Minibinder mutations against a bacterial nucleoside 2-deoxyribosyltransferase

The binder covers a patch of nucleoside 2-deoxyribosyltransferase formed by the enzyme's C-terminal helix and the neighbouring strands and loops. This surface mixes hydrophobic side chains with polar groups and exposed backbone. All structures and outcomes here come from computation, not from experiment.

Target sequence: MAVKVFLAGIMQGSRREPSLYNQDYRQKIKQILAEIKSIEIYCPYEKHPRSLSYDQAKLKKVFLDHLRQAAEADVLIAYLPEASMGTALEIWEASRAGRIILTISPLAENWVIKALATHNFVTLEEFADFVLQGKFESLLRVYLNSGEK

Starting binder sequence: MSIEEILKELRKIFNDEDLEKLLKELKKVHKKIKKLKKKKKKKKKDDEDEIDELEKEFRRLVKRIAATLIINDPDSDNDKLEEKFEKLLKQV

Predicted complex (target, then binder):
Amino acid sequence: MAVKVFLAGIMQGSRREPSLYNQDYRQKIKQILAEIKSIEIYCPYEKHPRSLSYDQAKLKKVFLDHLRQAAEADVLIAYLPEASMGTALEIWEASRAGRIILTISPLAENWVIKALATHNFVTLEEFADFVLQGKFESLLRVYLNSGEK
Amino acid sequence: MSIEEILKELRKIFNDEDLEKLLKELKKVHKKIKKLKKKKKKKKKDDEDEIDELEKEFRRLVKRIAATLIINDPDSDNDKLEEKFEKLLKQV
Repeated sequence: MAVKVFLAGIMQGSRREPSLYNQDYRQKIKQILAEIKSIEIYCPYEKHPRSLSYDQAKLKKVFLDHLRQAAEADVLIAYLPEASMGTALEIWEASRAGRIILTISPLAENWVIKALATHNFVTLEEFADFVLQGKFESLLRVYLNSGEK
Repeated sequence: MSIEEILKELRKIFNDEDLEKLLKELKKVHKKIKKLKKKKKKKKKDDEDEIDELEKEFRRLVKRIAATLIINDPDSDNDKLEEKFEKLLKQV
């Protein structure tokens, strides 16, 4: 069975106009994880690249569906160079479901991160090293072997 | 192997103030579970729901402890560490 990864992260952030923070981090994270064959990554931005143009009904449906998917994933990985309300809600839902929550953020003292993340990497390079060292796969095995044979 | 013995071994691998808080909380949650399970000759439904929530919290704490130790373990051989976490998860 493939491990489900929800790739969360900043989209609007604190922007006042209908625009997005640069989304290139999503491809970088996928490249870091590319050699791990046992995972399946859901990326909200890839599925909904034009979400800024959605009407209210579609926006609400997609937003709530992403909260549900965050709770159903095995791992949530969140890129947070700054605070993001949407990402914080996804982290909360994953936390309620007992999922692995890995944040990548310089905001190590942020209360959402301190209270809810399984671990925070200050930089993307630290996350990449964690994966390269085989430690991500070790953590996944602890999760998958939780009393199961 | 008792939960106390497992925690003693984990402290030898790595320990700091934040990890020690997690280990103490894990032990506290485990004690609450054991007390409630001892009452189970005549368990109420509310007791069963509380045990379920405490077991979820126990597993959440083990996962956080595991992430910390896996990240800070300088050895590349994580198999022994993973075995210790499997034993912890079986305590509930």

The starting binder has 92 residues and meets the target with helices 3 and 4. On helix 3, A67, I70 and I71 lie against a region around the target's F130, K135 and L139. On helix 4, E82, F85 and L89 follow the target's helix from S138 to S146. Every residue numbered above 92 belongs to the target. Each mutant is made from, and compared with, the best design so far, called the incumbent.

With A67->V and F85->Y together, predicted affinity is essentially unaltered. Valine on helix 3 keeps the contact with the target's L139 and adds T118 and H119, while tyrosine on helix 4 rests on V142 as phenylalanine does. The binder's R64 gains a hydrogen bond to the A117 backbone, but E82 lets go of S138. Gains and losses may cancel, and the starting design remains the incumbent.

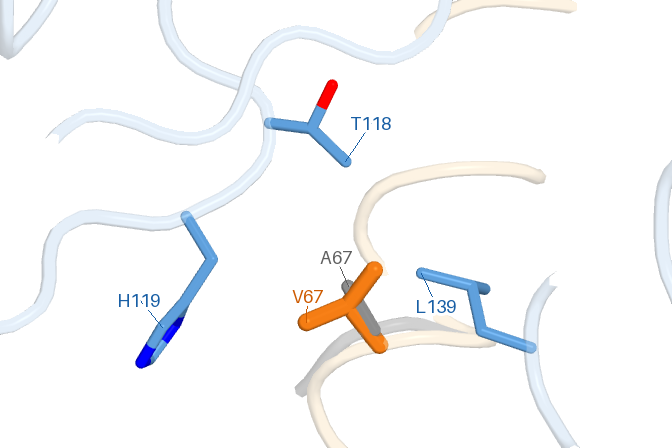
A67->V beside the target's T118, H119 and L139, with the old side chain gray, the new one orange and target residues blue. In every panel, a dashed line is a polar contact in that particular model; some don't hold up in repeat predictions, and the text doesn't count them.

Introducing D18->K is predicted to raise binding greatly. The aspartate, on helix 2, has no steady contact with the target, whereas lysine hydrogen-bonds to the backbone of K114 and A117. Backbone carbonyls accept hydrogen bonds, so a long, positive donor plausibly suits them far better than a short acid. The binder's R60 also gains a bond to the A97 backbone, and K63 one to S146. This mutant becomes the incumbent.

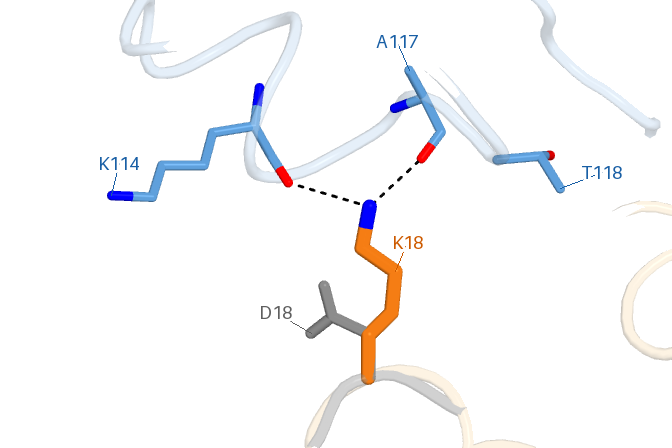
D18->K near the target's K114, A117 and T118, with the old binder laid onto the new pose.

When introduced into this binder, R64->N impairs modelled binding. Arginine reaches from helix 3 across the target's G98, R99 and I100, while asparagine only grazes G98 and T118. The binder's R60 and I71 lose backbone hydrogen bonds too. The shorter side chain seems unable to cover this loop, and the mutation is dropped.

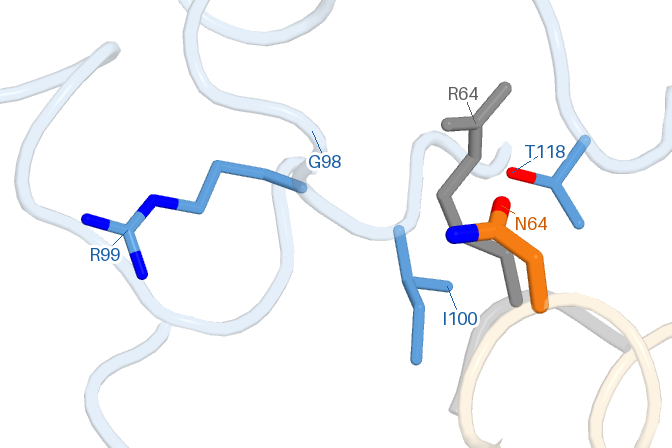
R64->N with the target's G98, R99, I100 and T118.

F85->V pushes predicted binding downward. Both side chains touch the target's V142, so the local contact explains little. Farther away, K18 loses its bond to K114, R64 leaves I100 and I71 leaves F121. Since tyrosine is tolerated here alongside A67->V, an aromatic ring may help seat the binder. F85 stays.

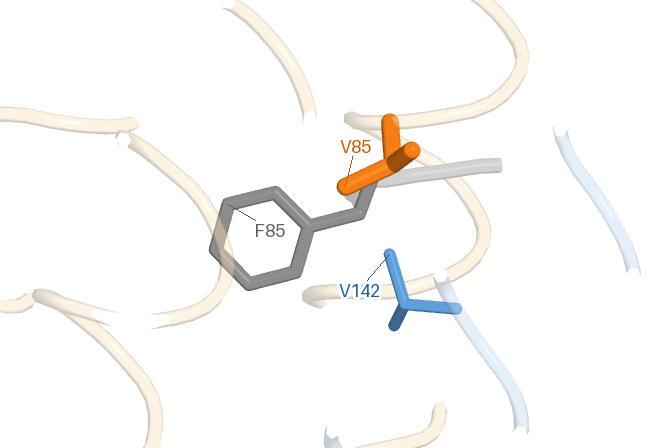
F85->V against the target's V142.

In the E82->Y mutant, computed recognition of the target is poorer. Glutamate on helix 4 hydrogen-bonds to the target's S138 and forms a salt bridge with R141. Tyrosine instead lies along R141, V142 and N145, bonding to N145, and the binder's D79 takes over the salt bridge. These replacements apparently do not make up for the original pairing, and R64 also slips off R99 and I100. The incumbent is unchanged.

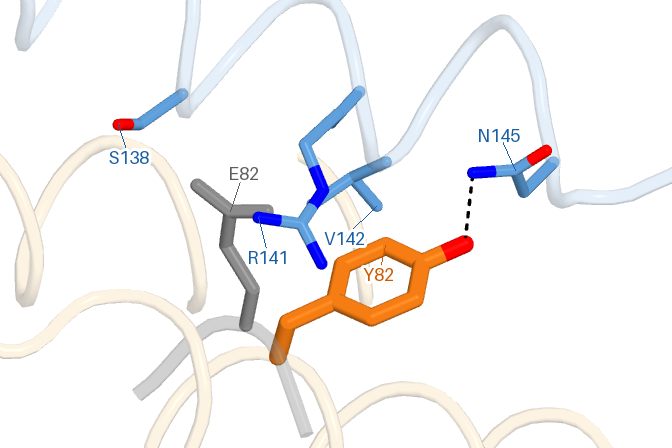
E82->Y among the target's S138, R141, V142 and N145.

With A67->M, the binder is expected to bind more weakly than the incumbent. Alanine touches the target's I100 and L139, and methionine exchanges I100 for T118. K18 loses both its backbone partners, and R60 loses its bond to A97. A long side chain may wedge the surfaces apart where the more compact valine is accommodated. A67 is retained.

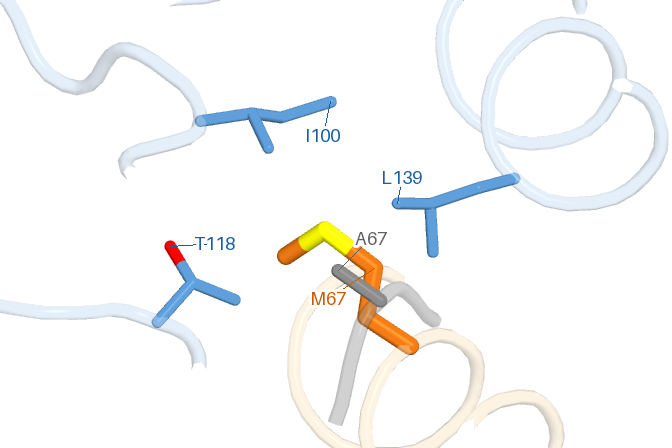
A67->M with the target's I100, T118 and L139.

For K18->R with I70->K, predicted affinity is severely compromised. In the incumbent, K18 bonds to the target's backbone and I70 nestles against K135, S138 and L139. The mutant has no reliably modelled placement, so its contacts cannot be interpreted. A positive charge between L139 and K135 could be costly, but the two mutations cannot be separated. Neither is kept.

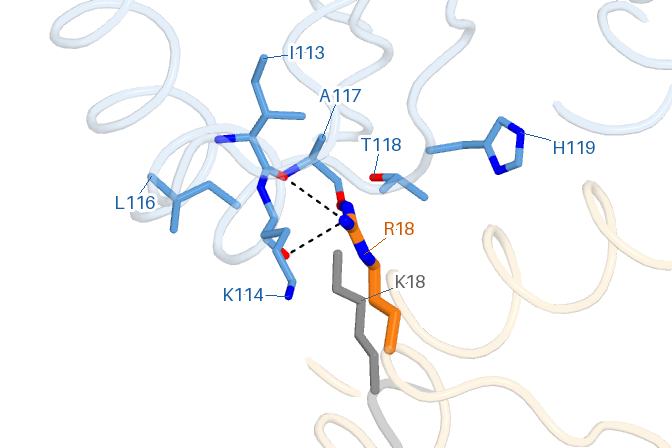
K18->R near the target's I113, K114, L116, A117, T118 and H119.

Introducing I70->F and L89->K is predicted to lower binding sharply. Phenylalanine keeps the isoleucine's partners and reaches the target's V142 as well. At position 89 on helix 4, lysine trades the leucine's contact with S146 for packing and a backbone hydrogen bond at V142. The binder shifts, however, and the backbone bonds made by K18 and R60 disappear. Either mutation could be responsible, and both are discarded.

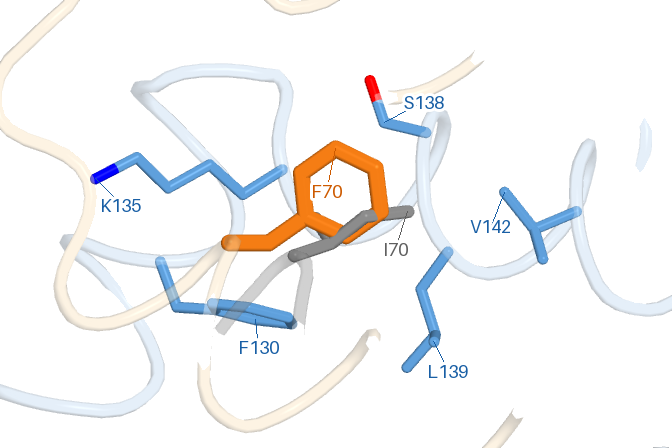
I70->F among the target's F130, K135, S138, L139 and V142.

On its own, I70->V greatly impairs modelled binding. Valine still touches the target's K135 but falls short of S138 and L139, and R64 loses I100. The side chain is just one methyl group smaller, which suggests that filling this spot closely matters a great deal. The incumbent keeps I70.

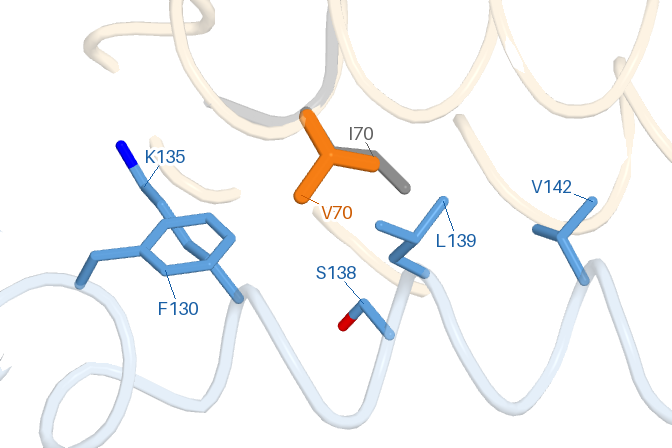
I70->V among the target's F130, K135, S138, L139 and V142.

K63->H moves predicted binding upward. Like lysine, histidine at this helix 3 position lies against the target's Y143 and hydrogen-bonds to S146, but it also reaches I100. The neighbouring R64 gains a bond to the G98 backbone. A flat ring with polar nitrogens probably suits a site that offers both hydrophobic surface and a hydroxyl. H63 joins K18 in the incumbent.

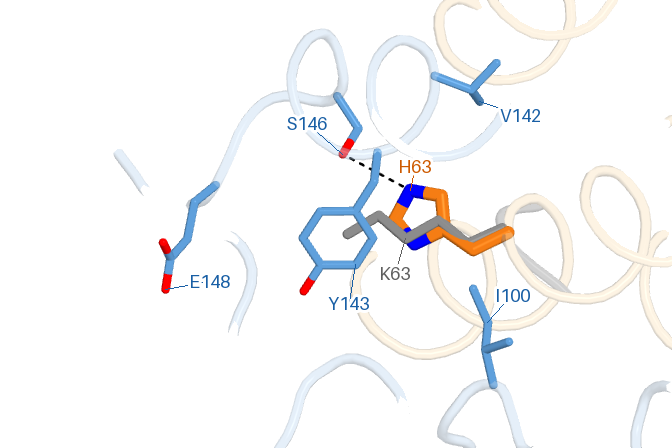
K63->H with the target's I100, V142, Y143, S146 and E148.

In the mutant carrying H63->Y and I70->D, computed recognition is far poorer. Tyrosine keeps the histidine's contacts and spreads onto the target's V142, but aspartate abandons S138 and L139 and only brushes K135. The binder moves, breaking the bonds from K18 to A117 and from R64 to G98. Lost hydrophobic packing at position 70 is a likely cause, given the valine result, although tyrosine is not tested alone. The incumbent stands.

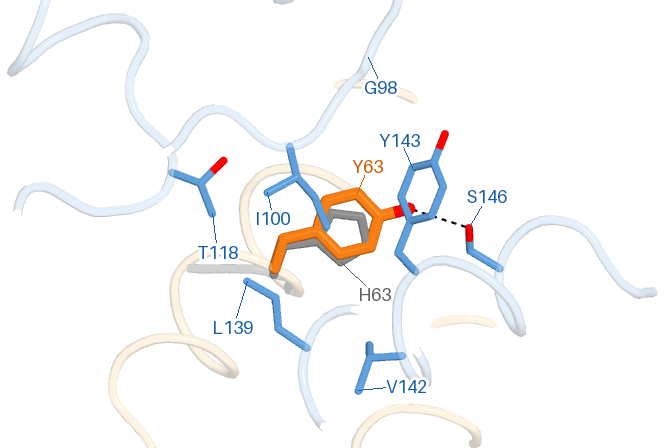
H63->Y with the target's G98, I100, T118, L139, V142, Y143 and S146, the old binder laid onto the new pose.

With N78->L and L89->F, the binder is expected to bind more strongly than the incumbent. Both lie on helix 4. Leucine keeps the asparagine's contact with the target's S138 and adds K135, while phenylalanine extends from S146 to V142. R60 loses its contact with G98. Broader nonpolar cover along the target's helix is a reasonable explanation, though neither mutation can be credited individually. Both are carried forward.

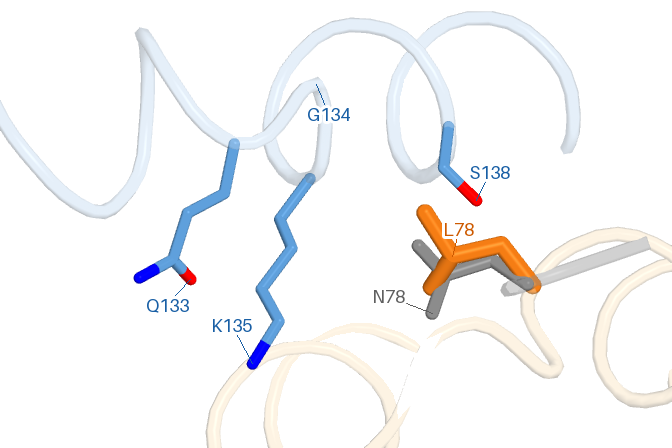
N78->L beside the target's Q133, G134, K135 and S138.

For R64->N in this newer background, predicted affinity is compromised. Asparagine preserves the hydrogen bond to the target's G98 backbone but gives up the arginine's packing across G98, R99 and I100. H63 also comes away from I100. The arginine's length therefore seems to matter beyond its hydrogen bonding, and R64 stays.

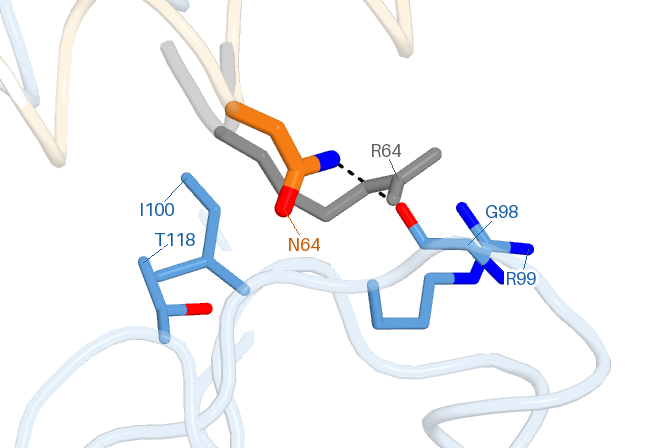
R64->N next to the target's G98, R99, I100 and T118.

Introducing T68->I and I71->A is predicted to raise binding. On helix 3, threonine scarcely meets the target's T118, whereas isoleucine sits against it. Alanine at 71 retains H119 and F130 but loses F121 and a backbone bond to K135, and R60 returns to G98. Shifting bulk from position 71 to 68 may let the helix settle better, but the two effects are not separated. The pair enters the incumbent.

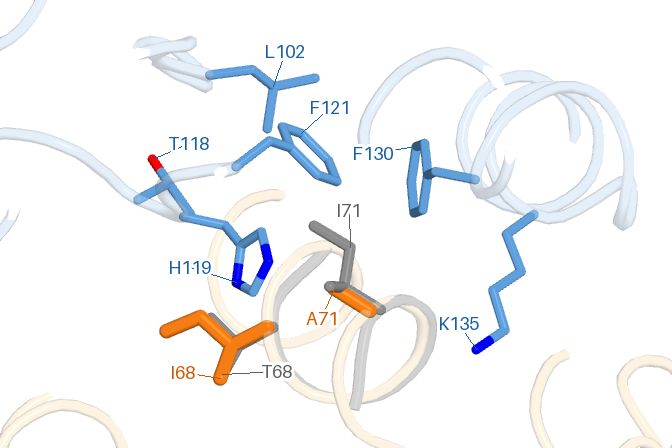
T68->I and I71->A with the target's L102, T118, H119, F121, F130 and K135.

When introduced together, A67->M and I70->L strongly impair modelled binding. Methionine reaches beyond the target's L139 to L102, T118, H119 and F130, and leucine trades S138 for F130. The binder shifts, giving R60 and R64 new backbone partners but separating K18 from A117 and H63 from S146. Methionine is already unfavorable alone in an earlier background, so the share due to leucine is unknown. Neither is adopted.

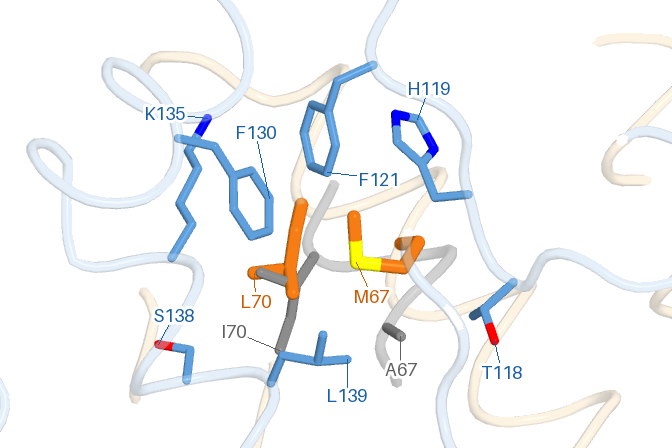
A67->M and I70->L with the target's T118, H119, F121, F130, K135, S138 and L139.

The best design overall carries D18->K, K63->H, T68->I, I71->A, N78->L and L89->F. Its interface is confidently modelled, and it is predicted to bind far better than the starting design.

Final binder sequence: MSIEEILKELRKIFNDEKLEKLLKELKKVHKKIKKLKKKKKKKKKDDEDEIDELEKEFRRLVHRIAAILIANDPDSDLDKLEEKFEKLFKQV

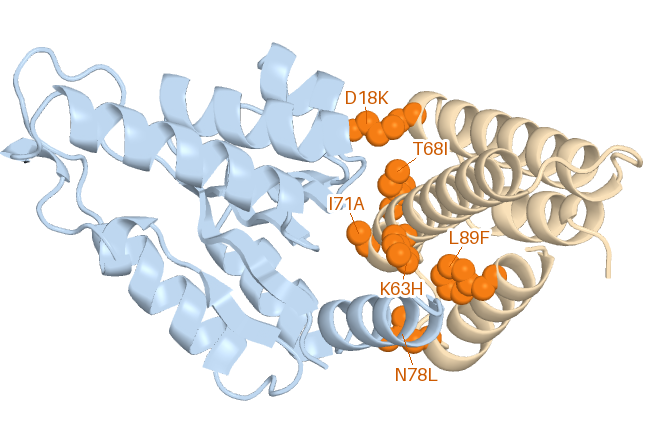
The final complex, with the target pale blue, the binder pale orange and side chains that differ from the start as orange spheres.

For this target, the predictions favor a closely fitted hydrophobic centre with polar anchors around it. The binder's position 70 calls for isoleucine against the target's K135, S138 and L139, since every mutant that replaces it fares far worse, though only valine is tested alone. Position 67 does best kept compact. At the edges, the models favor lysine at 18 for the backbone around A117, histidine at 63 for I100, Y143 and S146, a long arginine at 64 across the G98 loop, and glutamate at 82 for S138 and R141. They also favor an aromatic ring at 85 and, as pairs, L78 with F89 and I68 with A71. The changes to avoid are shortening 64, 70 or 85, placing methionine at 67 or tyrosine at 82, and probably putting a charge at 70. Extra local contacts are no predicted advantage when they come with a shifted binder and broken anchors.